# Designing a minibinder against a Pseudochrobactrum phage tail assembly chaperone

Target sequence: MIPEAGHHLWGWFWQLSNVRASTKQPISYPDIDSWARITGTPVTPEECSIIIAMDAMFRKTLEEEIAANSARAEARQKQGSKSHGR

Starting binder: KKKKKKKKKKKKEDDFDFEFELFKFLAFFFSPGALKRLLKFYKRMKKDLKKELKKKGKLTDEDREELRFQLRFLEEYIELLERALRKLEERLKQ

Modelled complex:
Amino acid sequence: MIPEAGHHLWGWFWQLSNVRASTKQPISYPDIDSWARITGTPVTPEECSIIIAMDAMFRKTLEEEIAANSARAEARQKQGSKSHGR
Amino acid sequence: KKKKKKKKKKKKEDDFDFEFELFKFLAFFFSPGALKRLLKFYKRMKKDLKKELKKKGKLTDEDREELRFQLRFLEEYIELLERALRKLEERLKQ
């Protein structure tokens, strides 16, 4: 049975993301190539480009979340002194 | 006038490559029907993640933050697919 195009991109992205040493390092074409060969995953060139685009979106979203979490932690610390909360 | 490509040239790194590659892939591999089914699948996943986030006391703070991040990432991915569907439908009409 042929899987529907695009259905696997979410799972493939997480497989690649879970094995990299740091999410601060972008997923690259060589990373996808090595992963595809090792796992036997038939990835097309278009799907590779989408995975790289998903990674750019992932890393941007992660940076925004880290910033939001840091702002919340700072607000909690400053709650007792009530200074510079903004 | 606002449909001019003023901002395309300034932000052609991640945004340009991202949309261009997605459009090529979708125009080659997807019908609008297939894209609509894929969107339905991911929108259901979004519902499930929102449900998990509402369960207070079951998750550590770290797990909750990770789920919130996954939800935000999934929302951006869904928006991307919706843009691609709209572009594909526009191409097929012409």

Every structure and effect described here is a computed prediction, and none rests on a binding measurement.

## Variant 1

The binder receives p.Phe25Glu in helix 2, p.Met45Lys in helix 3, and p.Gln70Lys and p.Tyr77Phe in helix 4. The starting design has no reliable placement on the target, so the old residues have no assignable contacts.

The variant is predicted to bind better and becomes the working design. Glu25 lies against target Ser49, Lys45 against target Trp10, Lys70 against target Trp14, and Phe77 against target Met54 and Met57. Lysine's hydrocarbon stem can cover an indole ring, and phenylalanine suits methionines, but no single mutation can be credited.

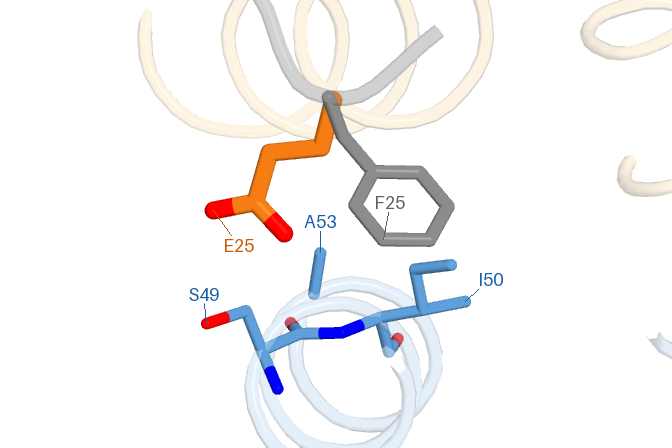
Mutation p.Phe25Glu near target Ser49, Ile50 and Ala53, with the old side chain gray, the new one orange and target residues blue. Here and below, any dashes link polar atoms that lie close in one sampled model; some don't hold up in repeat predictions, and the text doesn't count them.

## Variant 2

Next, p.Lys70Gly removes the side chain resting on target Trp14. This is predicted to weaken binding. Gly70 only grazes target Trp10, and although binder Phe77 reaches that ring, binder Leu22 and Arg72 lose contact with target Met57 and Thr61, respectively. Glycine probably costs both the cover over Trp14 and some helix stability.

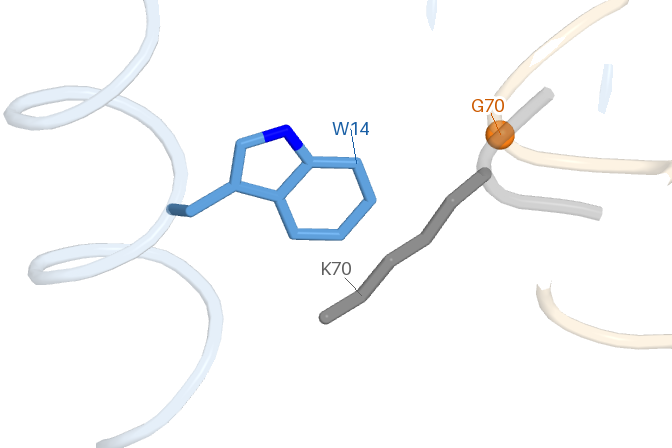
Mutation p.Lys70Gly beside target Trp14.

## Variant 3

In helix 3, p.Phe41His replaces a ring that leans on target His7. The variant comes out behind in the prediction. His41 keeps that contact, but binder Glu25 leaves target Ser49, and binder Tyr42 loses its hydrogen bond to the backbone of target Trp10. The cost seems to lie in these shifts elsewhere.

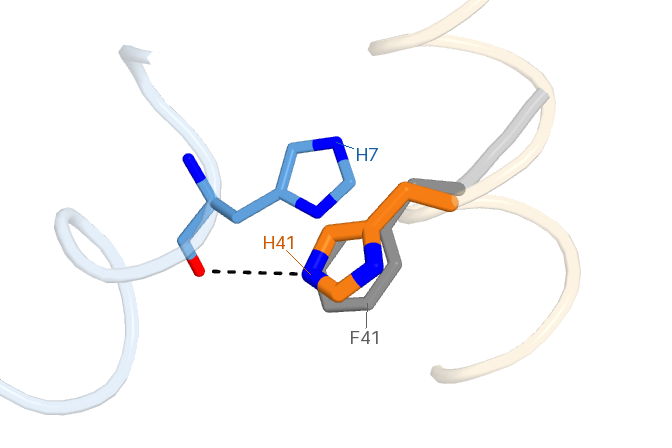
Mutation p.Phe41His beside target His7.

## Variant 4

This variant combines p.Glu25Val, p.Arg72Tyr, p.Phe73Val and p.Leu80Met. Glu25 touches target Ser49, and Leu80 target Met57. Arg72 meets target Thr61 and forms salt bridges with target Glu64 and Glu65, while Phe73 nestles among target Trp10, Phe13, Trp14, Met57 and Phe58.

The set is predicted to weaken binding greatly, leaving no dependable docking. Losing the charge pairing and putting a small, branched valine in the aromatic pocket are both plausible causes.

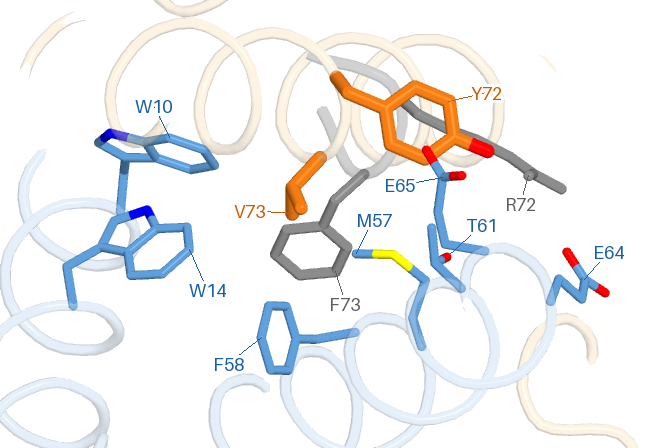
Mutations p.Phe73Val and p.Arg72Tyr with target Trp10, Trp14, Met57, Phe58, Glu64 and Glu65.

## Variant 5

Here the mutations are p.Asp15Glu, p.Phe69Lys, p.Phe73Trp and p.Phe77Val. Asp15, in helix 1, has no consistent partner. Phe69 lies against target Phe58, Thr61, Leu62 and Glu65, Phe73 fills the aromatic pocket, and Phe77 covers target Met54 and Met57.

The variant is predicted to bind much worse, and its position becomes uncertain. Three hydrophobic contacts change together, so an added charge, crowding or lost coverage could each be responsible.

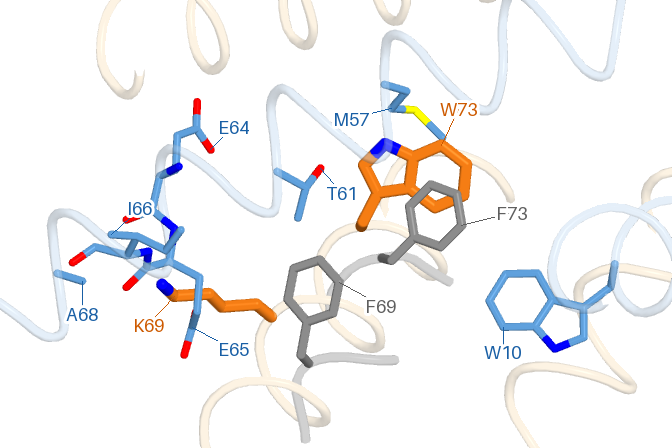
Mutations p.Phe73Trp and p.Phe69Lys, superposed on the working design, near target Trp10, Met57, Thr61 and Glu65.

## Variant 6

The next set is p.Glu19Ala, p.Leu22Asn, p.Phe69Leu and p.Phe73Leu. Glu19 forms a salt bridge with target Lys60, Leu22 sits on target Ala53, Met54 and Met57, and the two phenylalanines flank target Phe58.

Together they are predicted to be very harmful, and no convincing complex forms. Polar asparagine looks ill suited to Leu22's nonpolar patch, though the lost salt bridge and smaller side chains could contribute.

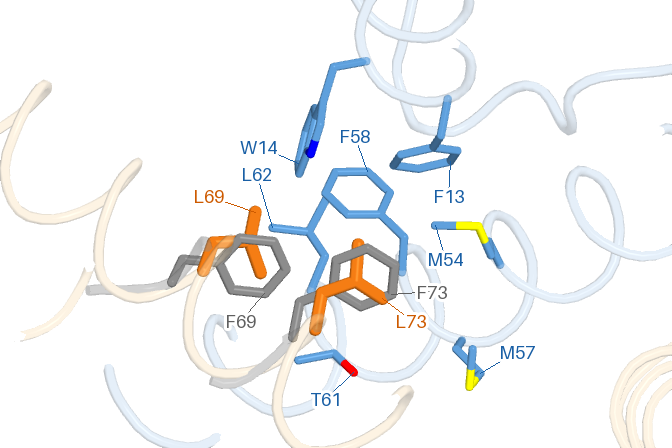
Mutations p.Phe73Leu and p.Phe69Leu with target Phe13, Trp14, Met57, Phe58 and Leu62.

## Variant 7

On its own, p.Phe69Tyr adds a hydroxyl to the ring lying against target Phe58, Thr61, Leu62 and Glu65. The variant falls far behind in the prediction, with no reliable binding mode. The site may lack room for a longer side chain, or a partner for a buried hydroxyl.

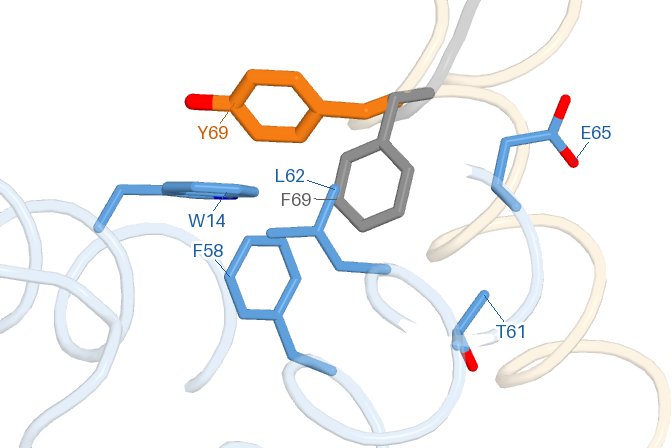
Mutation p.Phe69Tyr among target Trp14, Phe58, Thr61, Leu62 and Glu65.

## Variant 8

Now p.Leu38Met is paired with p.Glu76Arg. Leu38 touches target Gly6 and His7, while Glu76 sits near the like charge of target Glu64.

The pair is predicted to strengthen binding, giving a new working design. Met38 keeps only the Gly6 contact. Arg76 lies along target Met57, hydrogen-bonds to target Thr61 and forms a salt bridge with target Glu64. Turning repulsion into attraction is the likeliest explanation, although the mutations are not separated and binder Glu65 now approaches target Glu65.

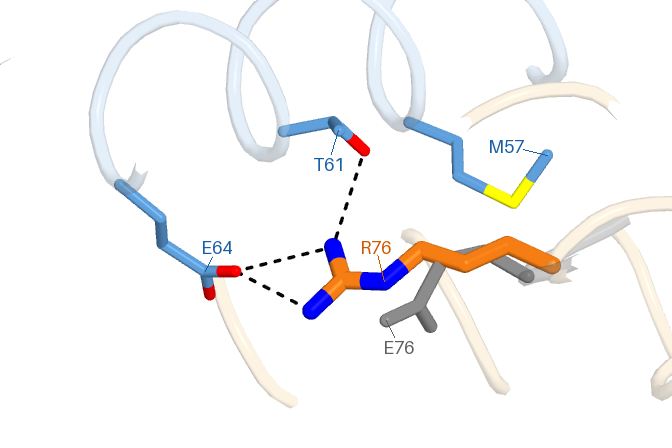
Mutation p.Glu76Arg with target Met57, Thr61 and Glu64.

## Variant 9

This variant carries p.Asp15Trp and p.Tyr42Met. Asp15 still has no regular partner, whereas Tyr42 rests on target Trp10 and hydrogen-bonds to the backbone of target Gly6, His7 and Trp10.

Predicted binding is much weaker. Trp15 reaches target Lys60 and Thr61, the two Glu65 residues separate, and Met42 still touches target Trp10, but the hydrogen bonds are gone. Losing the tyrosine hydroxyl probably dominates, though Trp15 may share the blame.

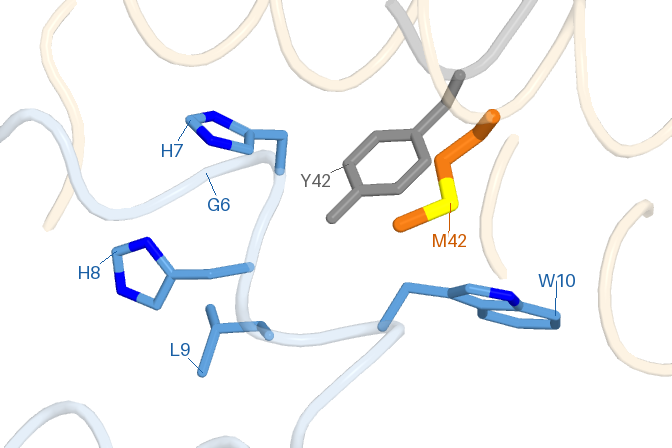
Mutation p.Tyr42Met beside the target segment from Gly6 to Trp10.

## Variant 10

Here p.Phe73Leu appears alone, in the pocket lined by target Trp10, Phe13, Trp14, Met57 and Phe58. It is predicted to be harmless but no improvement, and is not kept. Leu73 trades target Phe13 for Thr61, binder Arg76 and Leu80 leave target Met57, and binder Tyr42 settles against target His7. Apparently a sizeable aliphatic group can stand in for the ring.

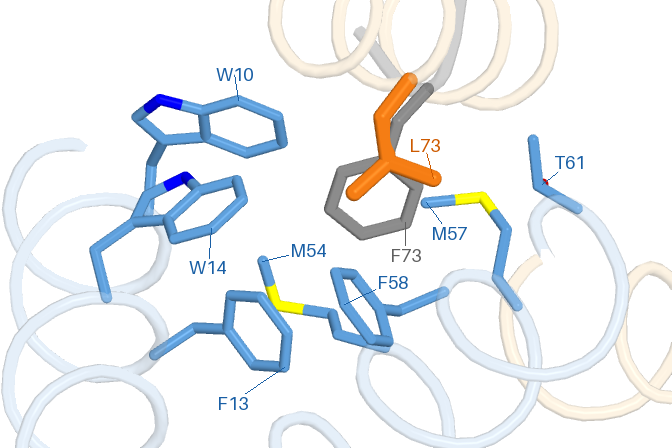
Mutation p.Phe73Leu among target Trp10, Phe13, Trp14, Met57, Phe58 and Thr61.

## Variant 11

In helix 3, p.Arg37Trp replaces a residue that just brushes target His7. Predicted binding is essentially unchanged, so Arg37 stays. Trp37 contacts target Pro3 and His7, and binder Tyr42 again leans on His7. Extra contact with this possibly mobile end of the target seems to be worth little.

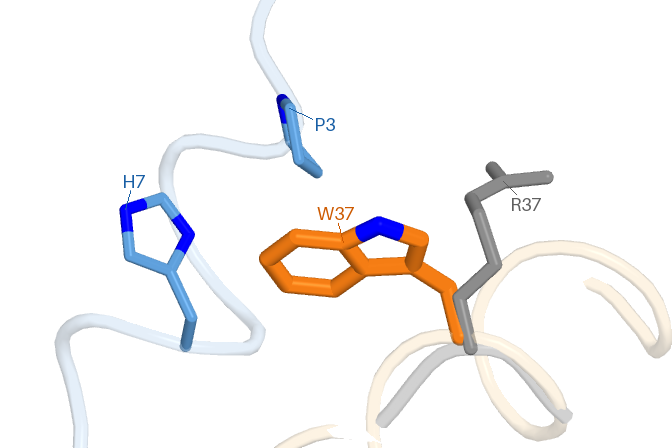
Mutation p.Arg37Trp near target Pro3 and His7.

## Variant 12

The mutations are p.Asp15Thr, p.Leu22Lys, p.Tyr42Phe and p.Arg72Gln. Asp15 lacks a fixed contact, Leu22 covers target Ala53, Met54 and Met57, and Tyr42 bonds to the target backbone. Arg72 touches target Thr61 and pairs with target Glu64.

The combination is predicted to be severely harmful, and the binder has no settled position. It puts a charge on a nonpolar patch and removes both the hydroxyl and a salt bridge, any of which might matter.

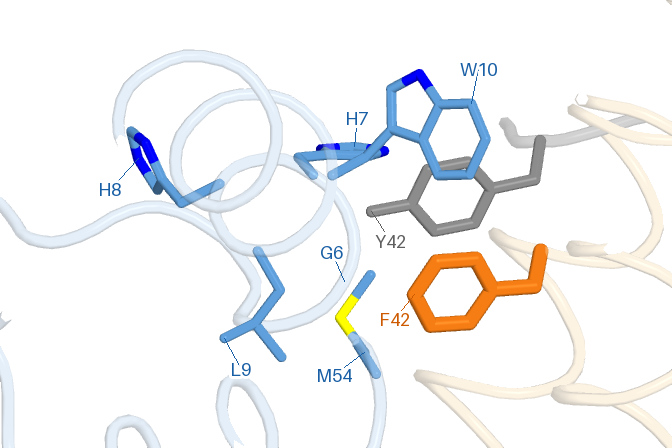
Mutation p.Tyr42Phe near target Gly6 to Trp10 and Met54.

## Variant 13

With p.Arg37Glu, the charge reverses on the residue skimming target His7. The prediction shows no real difference, and the working design stands. Glu37 makes the same glancing contact, while binder Arg76 comes to rest on target Thr61. Since arginine, tryptophan and glutamate fare alike, position 37 appears peripheral.

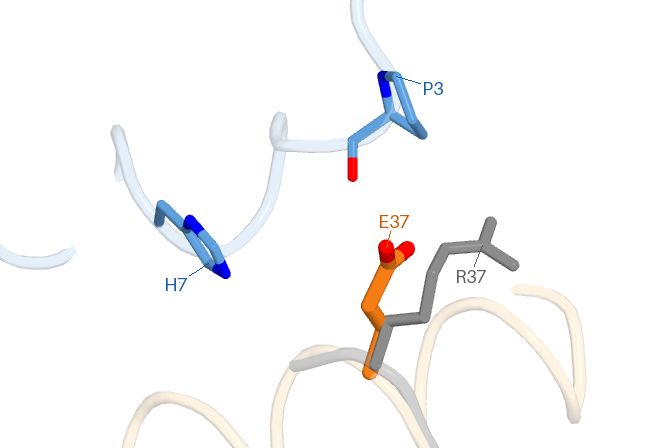
Mutation p.Arg37Glu near target Pro3 and His7.

## Variant 14

Two leucines grow through p.Leu22Phe and p.Leu74Phe. Leu22 sits on target Ala53, Met54 and Met57, and Leu74 on target Trp10.

The variant is predicted to bind far worse and cannot be placed with confidence. Both sites stay hydrophobic, so shape is the likelier problem, with either ring possibly crowding the interface or the binder's own core.

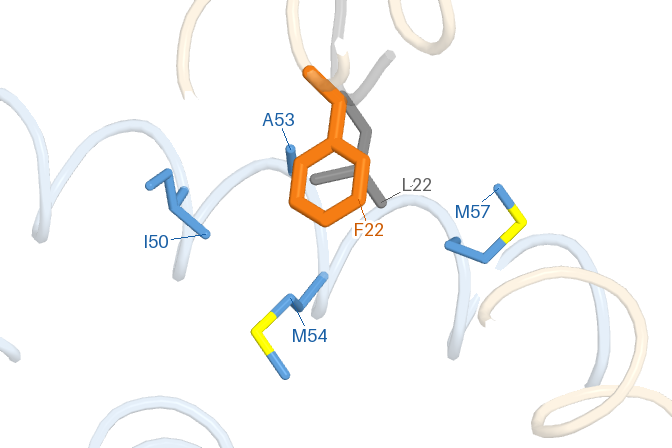
Mutation p.Leu22Phe with target Ile50, Ala53, Met54 and Met57.

## Variant 15

Mutation p.Phe41His returns, now alongside Met38 and Arg76, again replacing the ring against target His7. This time it is predicted to be helpful, and it joins the working design. His41 keeps the contact and hydrogen-bonds to the backbone of target His7, which binder Tyr42 now also leans on.

That hydrogen bond, absent in variant 3, may explain the reversal. Nearby Met38 could permit a different geometry, but this is untested.

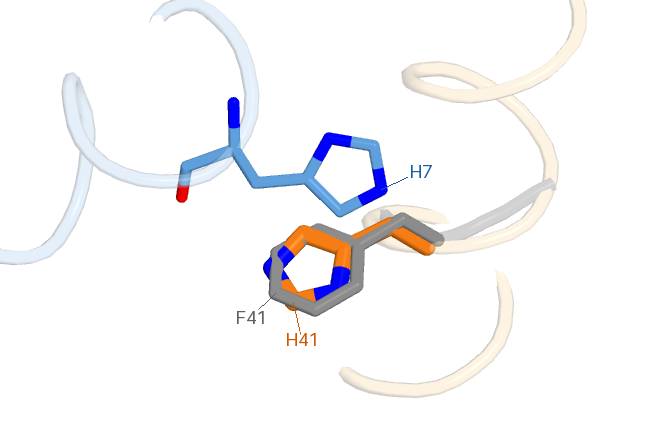
Mutation p.Phe41His next to target His7.

## Variant 16

In the loop after helix 2, p.Phe30Leu shrinks a residue touching target Gly6, Leu9 and Ile50. The variant is predicted to bind worse. Leu30 holds no lasting contact, and binder Leu26 replaces binder Phe29 against target Ile50. Leucine is probably too short to bridge the target's N-terminal region and the helix bearing Ile50.

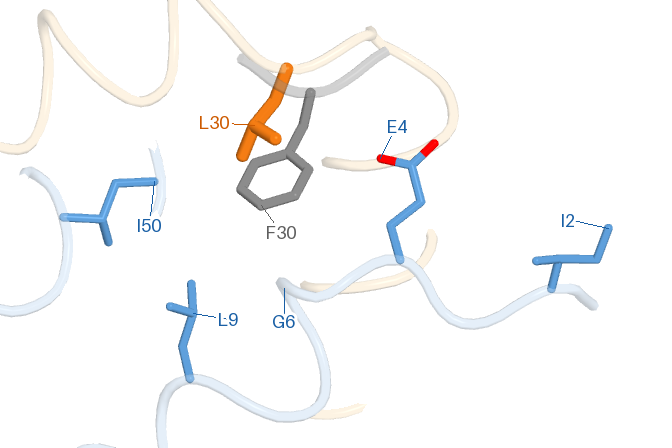
Mutation p.Phe30Leu with target Ile2, Glu4, Gly6, Leu9 and Ile50.

## Variant 17

This variant joins p.Phe73Leu, in the aromatic pocket, with p.Phe77Asp, over target Met54 and Met57. It is predicted to weaken binding sharply, leaving no trustworthy arrangement. Because Leu73 alone was tolerated in an earlier background, suspicion falls on Asp77, whose carboxylate would shed water against methionines that offer no compensation.

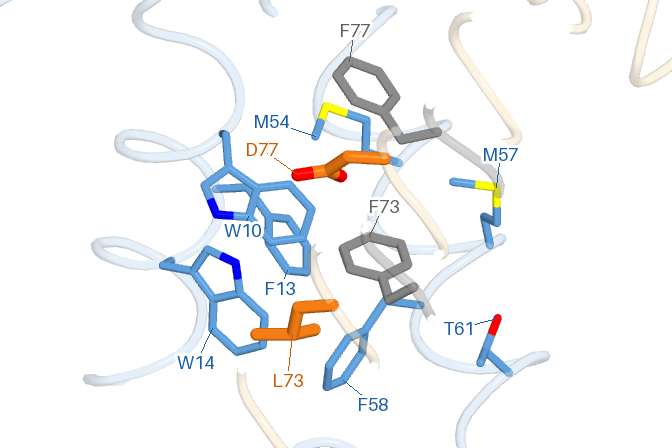
Mutations p.Phe73Leu and p.Phe77Asp, superposed on the working design, near target Trp10, Trp14, Met54, Met57 and Phe58.

## Variant 18

Mutation p.Phe69Leu, by itself, trims the side chain against target Phe58, Thr61, Leu62 and Glu65. It comes out ahead in the prediction and is kept. Leu69 retains all those partners and binder Phe73 gains target Met54, although binder Arg68 nears the like charge of target Arg72.

Taken with the tyrosine result, this suggests a tight site where a smaller hydrophobe seats better. It also points toward positions 19 and 22 in variant 6, though combined effects remain possible.

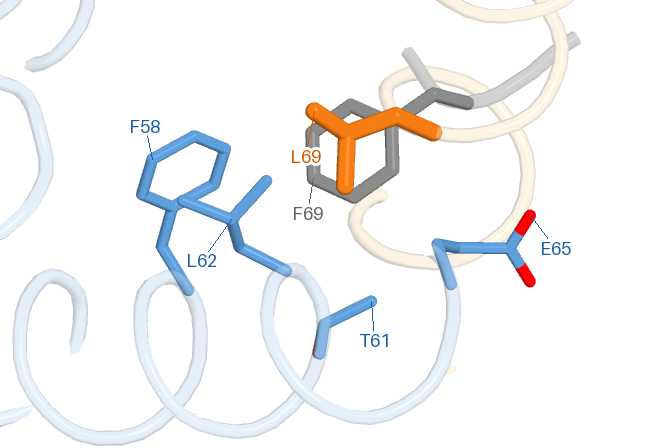
Mutation p.Phe69Leu among target Phe58, Thr61, Leu62 and Glu65.

## The best design

The best design carries p.Phe25Glu, p.Leu38Met, p.Phe41His, p.Met45Lys, p.Phe69Leu, p.Gln70Lys, p.Glu76Arg and p.Tyr77Phe. It is predicted to bind far better than the start, with a confidently modelled interface.

Final binder: KKKKKKKKKKKKEDDFDFEFELFKELAFFFSPGALKRMLKHYKRKKKDLKKELKKKGKLTDEDREELRLKLRFLERFIELLERALRKLEERLKQ

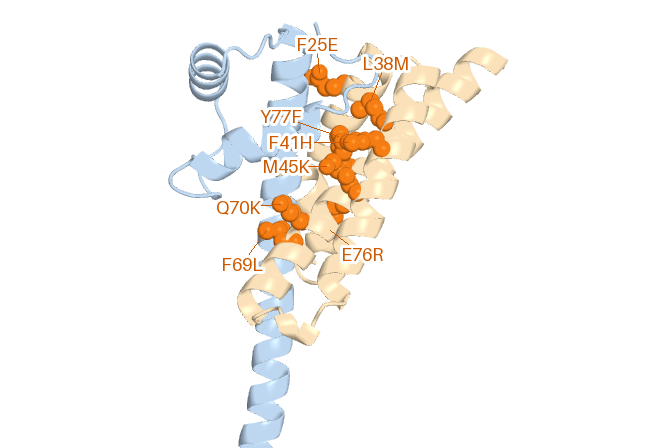
The whole final complex, with the target pale blue, the binder pale orange and side chains that differ from the start as orange spheres.

## What this target wants

The predictions favor well-fitted hydrophobic cover over target Trp10, Phe13, Trp14, Met54, Met57 and Phe58. On the binder, that means phenylalanine or leucine at 73, leucine at 69, phenylalanine at 30 and a long side chain such as lysine at 70. Leu22, Leu74 and Phe77 also look worth preserving, though they were changed only in combinations.

Around this core, the predictions favor hydrogen bonds to the target's N-terminal backbone from binder Tyr42 and, depending on background, His41. Complementary charges line the edge, where binder Arg76 pairs with target Glu64, binder Arg72 with target Glu65, and binder Asp15 with target Lys60. Binder position 37 tolerates very different residues.

They disfavor tyrosine at binder position 69, glycine at 70 and leucine at 30. Less certainly, they argue against polar or charged residues at 22 and 77, bulkier rings at 22 or 74, and removing the hydroxyl of Tyr42.